Biochemist: The target is a HicB-like antitoxin of toxin-antitoxin system domain-containing protein, from Alphaproteobacteria.

Target sequence: MRYTAFIHKDPDSDFGVSFPDVPGCIAAGETIEAALKNAAEALAFHIEGIEADGDPVPVPRSPDDILSDPSFGEDRQGAIVASVPLVRDLGSTTRINVSLDLGLLKAIDEEARERKQTRSAFIASAVRKEIAG

Starting minibinder: SDELNELDKKIVKFLGAFLKRIDRKLKKIDSEEAKELLKEVKELLEKIPEVKRKREVLAHLKAVAKMEKFMRKAGRLADNRWEKMVKRYERENN

Folding the sequences together gives this model.
Amino acid sequence: MRYTAFIHKDPDSDFGVSFPDVPGCIAAGETIEAALKNAAEALAFHIEGIEADGDPVPVPRSPDDILSDPSFGEDRQGAIVASVPLVRDLGSTTRINVSLDLGLLKAIDEEARERKQTRSAFIASAVRKEIAG
Amino acid sequence: SDELNELDKKIVKFLGAFLKRIDRKLKKIDSEEAKELLKEVKELLEKIPEVKRKREVLAHLKAVAKMEKFMRKAGRLADNRWEKMVKRYERENN
């Protein structure tokens, strides 16, 4: 599940991030990359709060629908448009046990080694990418 | 305890970012109420680095919820997430 984000730069401040479909969810960062990382964290915390309040989770609209909606015209003006995946429990880790086909596990370890990542880092990255589509 | 935990520190960070967004939006509204809210936004932003207690966090949340309500009535924001955050914060820190 992915939400459209608007990234903007204030003249005397960091990059700011807002979400058209998740009003009130705001993030910032010194670089675009940092702002997007912080935005993913802010999105996860905000959605958790919505769920804890018993409210329906906002359904993300397509980027095309958002960009054609005149109510976002001001927020869109001069903004970089990005797509931010909703990944629950972002920034937390826990130990799990899984059973994988041996051939697959060897392929995972080979790819992780090539990328200079741990097994866990590669698995998390690949799953995040697949969820994001 | 009235001291800020890590979640409180994140809330203060998010409030600061939201206040800067509200400042930008309020400057585009030509009304006396918007001008008064802009003064309050400036005061809140100046106080953000000095927030040390949960009661101060709550006070900021309430002020932002008021601004959110104004922006909603002005058609510039269609949300009440900060108003709900006030209720959640009061419930969890009571």
């Amino acid at each position: 599940m992915r939400y459209t984000a608007f990234i903007h730069k204030d003249p005397d401040s960091d990059f700011g991030v807002s979400f058209p479909d998740v009003p009130g969810c705001i993030a910032a960062g010194e670089t675009i990359e940092a702002a997007l990382k912080n935005a993913a964290e802010a999105l996860a915390f905000h959605i958790e709060g919505i769920e804890a309040d018993g409210d329906p989770v906002p359904v993300p609209r397509s980027p095309d629908d958002i960009l054609s909606d005149p109510s976002f015209g001001e927020d869109r003006q001069g903004a970089i448009v990005a797509s931010v995946p909703l990944v629950r429990d972002l920034g937390s880790t826990t130990r799990i046990n899984v059973s994988l086909d041996l051939g697959l596990l060897k392929a995972i370890d080979e790819e992780a080694r090539e990328r200079k990542q741990t097994r866990s880092a590669f698995i998390a990255s690949a799953v995040r990418k697949e969820i994001a589509g | 305890s009235d001291e800020l935990n890590e979640l409180d520190k994140k809330i203060v960070k998010f409030l600061g970012a939201f206040l800067k967004r509200i400042d930008r939006k309020l400057k585009k509204i030509d009304s006396e109420e918007a001008k008064e809210l802009l003064k309050e936004v400036k005061e809140l932003l100046e106080k953000i680095p000095e927030v040390k207690r949960k009661r101060e966090v709550l006070a900021h949340l309430k002020a932002v919820a008021k601004m959110e309500k104004f922006m909603r009535k002005a058609g510039r924001l269609a949300d009440n997430r900060w108003e709900k955050m006030v209720k959640r914060y009061e419930r969890e820190n009571n």

Structural biologist: Every structure and binding effect we discuss is computed, and none is measured.

Biochemist: The first design puts K84→N into the binder's fourth helix. What happens?

Structural biologist: Computed binding stays about level with the starting sequence, which remains our reference, the best design so far. Asparagine is shorter than lysine and uncharged, but neither version can be placed reliably on the target, so I can't assign contacts to either.

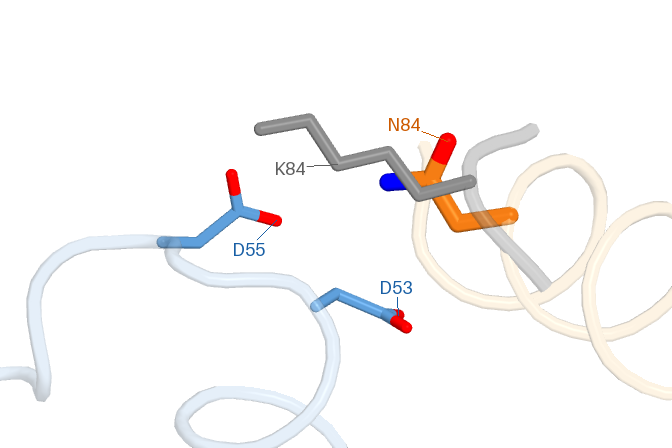
Binder K84→N with target D53 and D55; close-ups show the old side chain in gray, the new one in orange and target residues in blue. In every panel, a dashed line is a polar contact in that particular model; a bond that most other predictions lack is treated as absent in the text.

Biochemist: What about K25→A, in the first helix?

Structural biologist: It scores about the same as the reference and is not kept. A long, positive side chain shrinks to a methyl group that generally suits a helix, yet how the binder sits on the target is still uncertain.

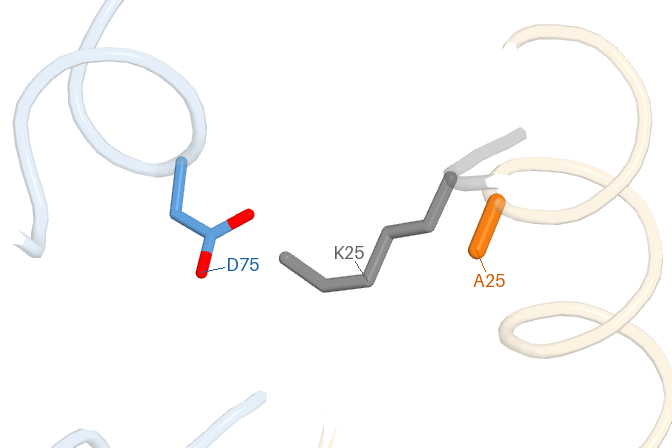
Binder K25→A, shown with target D75.

Biochemist: And a tyrosine back in the fourth helix, K84→Y?

Structural biologist: That underperforms the reference in silico, so lysine stays. Asparagine removes the same charge without a penalty, which hints that the bulky ring is the difficulty. With no trustworthy arrangement of the two proteins, that is only an inference.

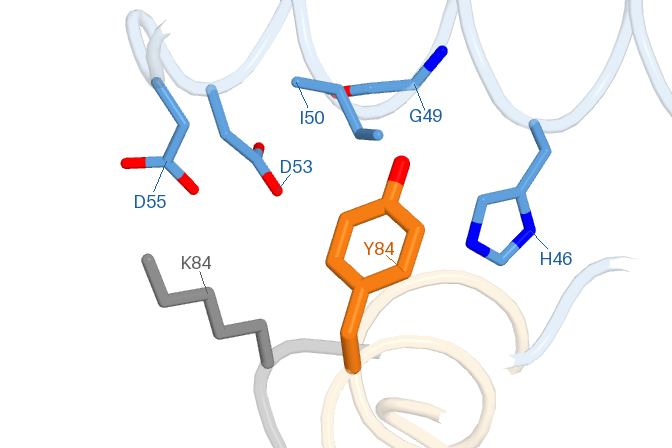
Binder K84→Y with target H46, G49, I50, D53 and D55.

Biochemist: How does the binder fare with two mutations in the first helix, F14→V and K28→Y?

Structural biologist: Computed binding goes down, and both are dropped. One trades an aromatic ring for a small, branched side chain less suited to helices, while the other trades a charge for a ring. There are no dependable contacts to explain the loss, and either mutation could be responsible.

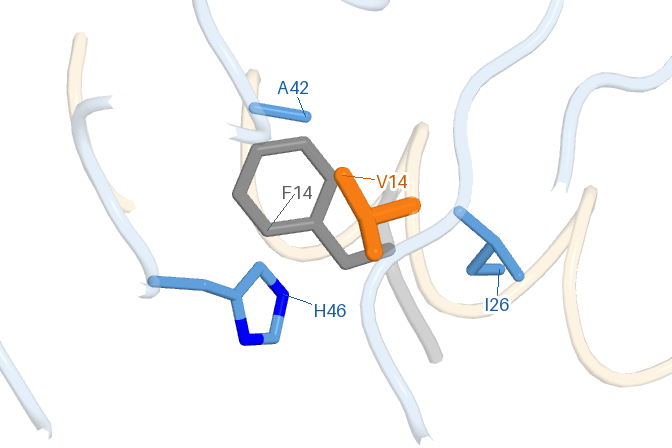
Binder F14→V with target I26, A42 and H46.

Biochemist: What does R76→I do, in the loop before the fourth helix?

Structural biologist: It leaves predicted binding essentially unchanged, so the reference stands. Whether this side chain is charged or hydrophobic, the binder's placement remains unresolved.

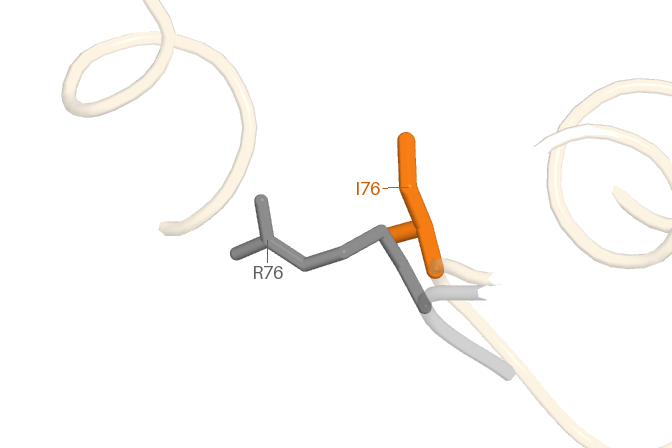
Binder R76→I, with the old binder laid onto the new pose and no target residue near enough to draw.

Biochemist: Suppose R76→I comes together with R88→Y, in the fourth helix.

Structural biologist: The pair scores below the reference and is set aside. Since R76→I alone makes little difference, suspicion falls on R88→Y, by itself or in combination. The modelled complexes are too uncertain to show a cause.

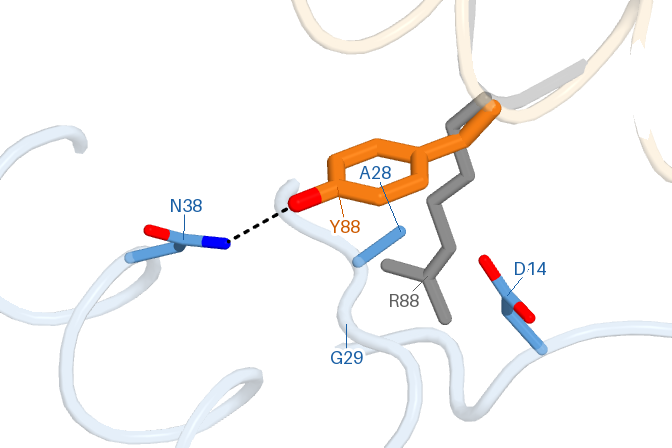
Binder R88→Y, with the old binder laid onto the new pose and target D14, A28, G29 and N38 drawn.

Biochemist: And D79→S, in that same loop?

Structural biologist: Computed binding goes up sharply, and this design becomes the reference. With aspartate there is no convincing placement, whereas with serine the binder settles into a defined one. Its S79 rests against P23, in a target loop, and hydrogen bonds to that residue's backbone.

A small hydroxyl suits a close approach to backbone because it can donate a hydrogen bond. A charged aspartate cannot, and is costly to strip of water. The gain may come from adding the bond, removing the charge, or both.

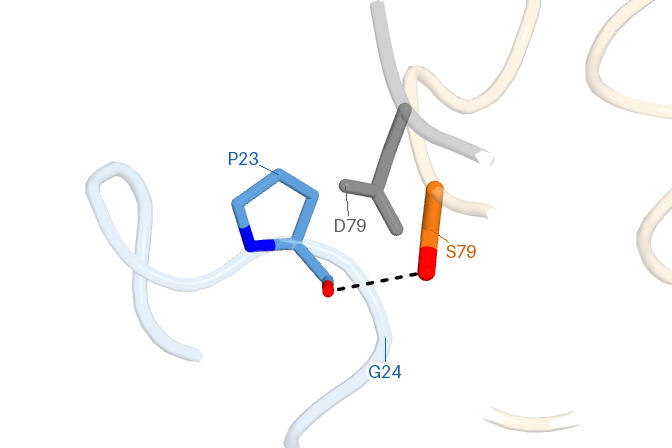
Binder D79→S with target P23 and G24.

Biochemist: With S79 carried forward, what comes of I11→V in the first helix?

Structural biologist: The design is predicted to bind more weakly, so isoleucine stays. Both side chains lie against F45, on a target helix, but valine is one carbon smaller. It probably covers less of the aromatic ring even though the contact survives.

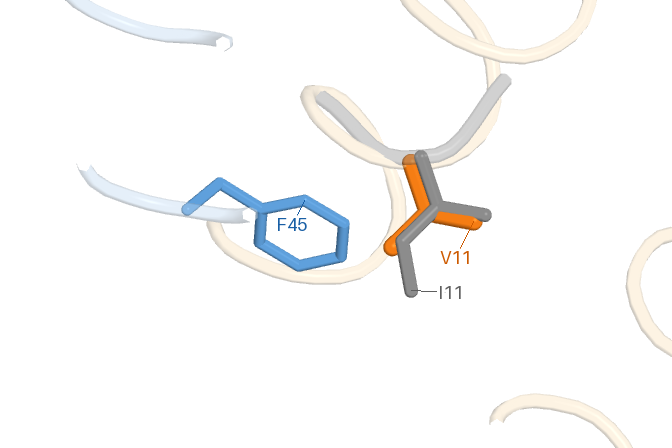
Binder I11→V beside target F45.

Biochemist: Further along that binder helix, what about R21→F?

Structural biologist: It is predicted to boost binding and joins the reference. The arginine leans on I26, in a target strand, and forms a salt bridge with target D75. Phenylalanine gives up the bridge and keeps the I26 contact. My reading is that a hydrophobic ring against isoleucine is worth more here than a charge pair that must compete with water.

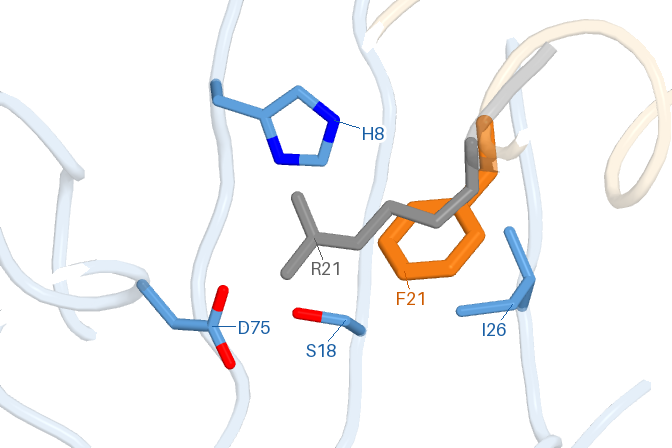
Binder R21→F with target H8, S18, I26 and D75.

Biochemist: Next is K20→M in the first helix, with R55→K in the third.

Structural biologist: Together they score level with the reference, and neither is adopted. Binder K20 makes a salt bridge with D14 in a target loop, while methionine instead nestles against target D14 and A28. That packing may offset the lost charge pair. At binder position 55, neither residue keeps a consistent contact with the target.

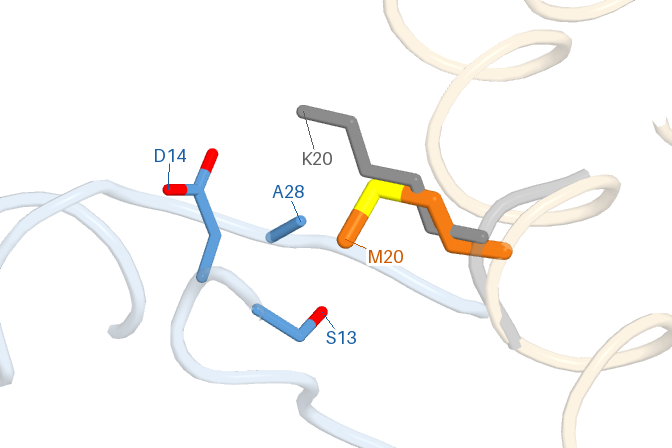
Binder K20→M with target S13, D14 and A28.

Biochemist: How do L7→R and F18→M do, both in the first helix?

Structural biologist: This design outperforms the reference in silico and replaces it, bringing both mutations along. Like leucine, the binder's R7 lies against target F45, but it adds a salt bridge to target E48. Arginine can do both because it has a hydrocarbon stem and a charged tip.

Binder M18 touches target I26 just as phenylalanine does, and its flexible chain might fit there more comfortably. Because the mutations arrive together, I can't credit either one alone.

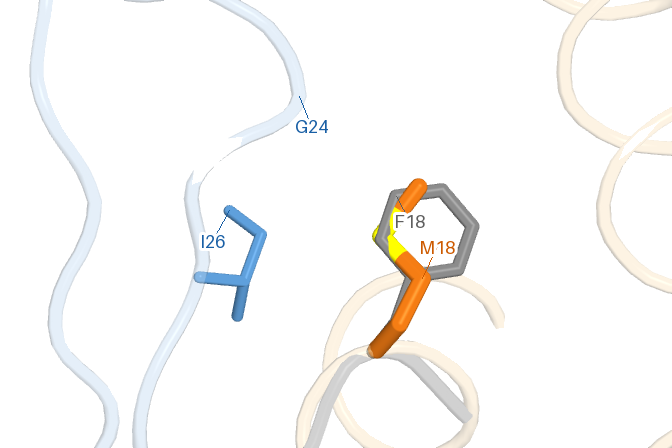
Binder F18→M with target G24 and I26.

Biochemist: What happens with K20→R?

Structural biologist: Computed binding hardly moves, and lysine is retained. Although the charge is the same, arginine loses the salt bridge to target D14 and only grazes target S13. Binder A17 also loses its contact with target A28. These losses don't account for the even outcome, unless both contacts contribute little.

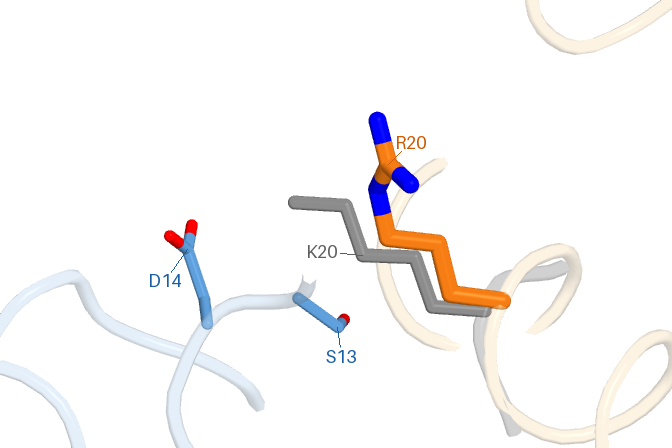
Binder K20→R with target S13 and D14.

Biochemist: And A78→F, next to the binder's loop serine?

Structural biologist: It performs about like the reference in silico, so alanine stays. Either residue only brushes target P23, suggesting that the ring finds no pocket to fill. Elsewhere, binder K13 gains a packing contact with target N38, with no evident benefit.

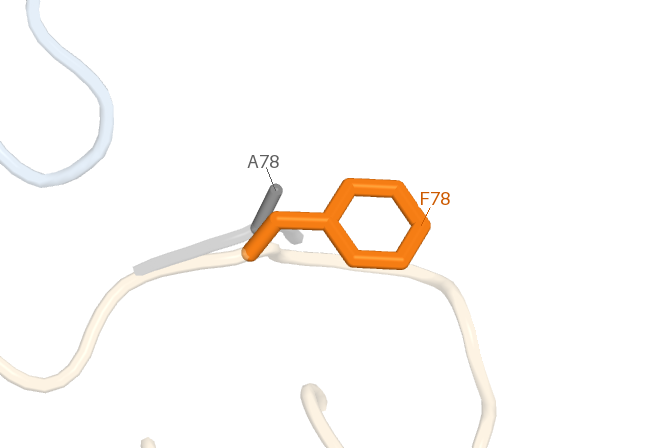
Binder A78→F, with no target residue close enough to be drawn.

Biochemist: What does R7→M do in the first helix?

Structural biologist: The design is predicted to bind about as tightly as the reference, which keeps its arginine. Methionine preserves the contact with target F45 and loses the salt bridge to target E48, while binder K13 again settles against target N38. The bridge therefore looks dispensable. That doesn't prove F18→M causes the earlier gain, since arginine and methionine might both improve on leucine.

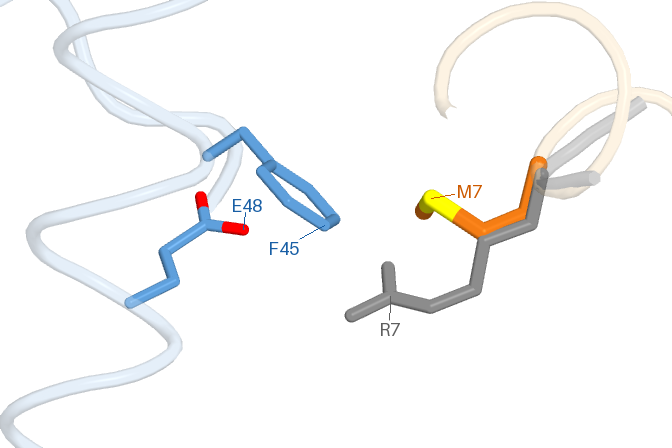
Binder R7→M with target F45 and E48.

Biochemist: How about a polar residue in the loop, A78→N?

Structural biologist: There is no real change in computed binding, and it is not taken forward. Asparagine, like alanine, makes only glancing contact with target P23. Small, aromatic and polar residues all fare alike here, which suggests that this side chain has little role at the interface.

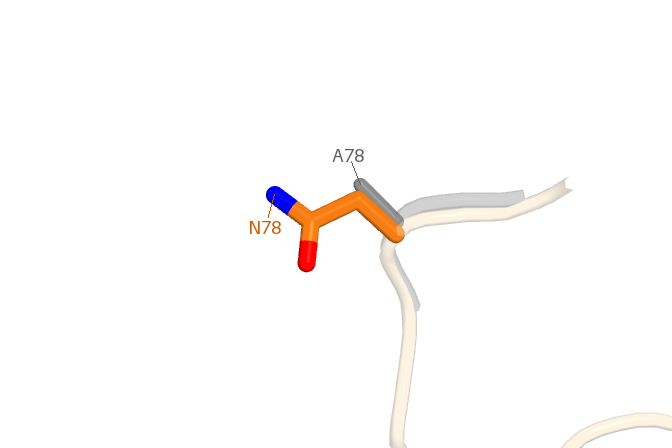
Binder A78→N, with no target residue within drawing range.

Biochemist: And K20→Q, back in the first helix?

Structural biologist: It scores on a par with the reference, so lysine remains. In place of the salt bridge to target D14, glutamine hydrogen bonds to that residue's backbone and sits against target S13. Taken with methionine and arginine, this implies that the position needs no particular charge or contact.

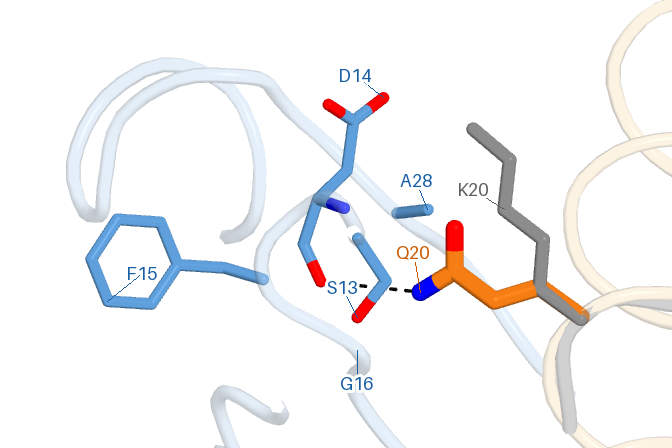
Binder K20→Q with target S13, D14, F15, G16 and A28.

Biochemist: What about F14→I in the first helix, combined with S79→R in the loop?

Structural biologist: That is predicted to diminish binding greatly, and neither mutation is kept. Binder F14 lies across E41, A42 and F45 of a target helix, while isoleucine reaches only the latter two. In the binder's loop, arginine still touches target P23, but the backbone hydrogen bond is gone.

Both losses are plausible causes. A long, charged residue may fit poorly where serine approaches the backbone, and isoleucine offers less surface than a ring. This design can't separate the two effects.

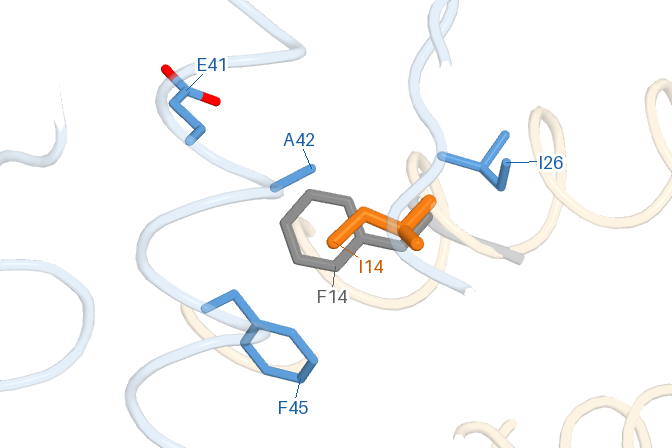
Binder F14→I with target I26, E41, A42 and F45.

Biochemist: Which design ranks highest overall?

Structural biologist: The one carrying L7→R, F18→M, R21→F and D79→S. It scores far above the start, and its interface is predicted with confidence.

Its sequence is: SDELNERDKKIVKFLGAMLKFIDRKLKKIDSEEAKELLKEVKELLEKIPEVKRKREVLAHLKAVAKMEKFMRKAGRLASNRWEKMVKRYERENN

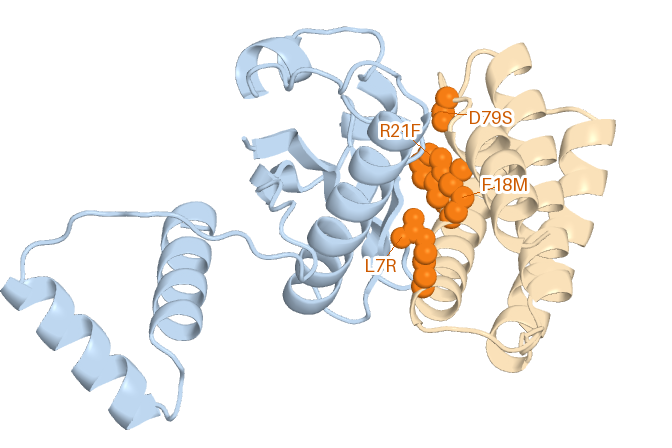
The whole final complex, with the target pale blue, the binder pale orange and side chains that differ from the start as orange spheres.

Biochemist: So what does this target want from a binder?

Structural biologist: The predictions favor a hydrophobic helix face covering two target patches. Around target F45 sit binder I11, F14 and R7, joined by M85 from the fourth helix. Around target I26 sit binder A17, M18 and F21. Isoleucine is preferred to valine at binder position 11, and phenylalanine to arginine at 21, while arginine and methionine both serve at 7. Keeping F14 seems prudent, though its replacements appear only alongside other mutations.

The largest predicted gain comes at binder position 79, where a small, neutral serine hydrogen bonds to the backbone of target P23. Nearby, binder W82 bonds to the backbone of target G24 and rests on target H46.

Positive binder residues meet the target's acidic ones around these patches. Binder K13, R24, K25 and K28 pair with target E41, D10, D75 and E74, respectively, and binder R81, K84 and R88 engage the target's D53 and D55 region. None of these is varied once the binder has a defined placement, so their individual worth is unknown.

Biochemist: And what should a designer avoid?

Structural biologist: The predictions argue against aspartate at binder position 79, and possibly arginine, and against trimming the hydrophobic residues that face target F45. Tyrosine at binder 84 or 88 also looks unfavorable, though that evidence comes from uncertain complexes. The mutations at binder 20 and 78 bring no computed gain. Nor should every salt bridge be guarded, since those at binder 7, 20 and 21 can each go without a predicted penalty. The predictions favor keeping the hydrophobic packing and the loop serine ahead of those charge pairs.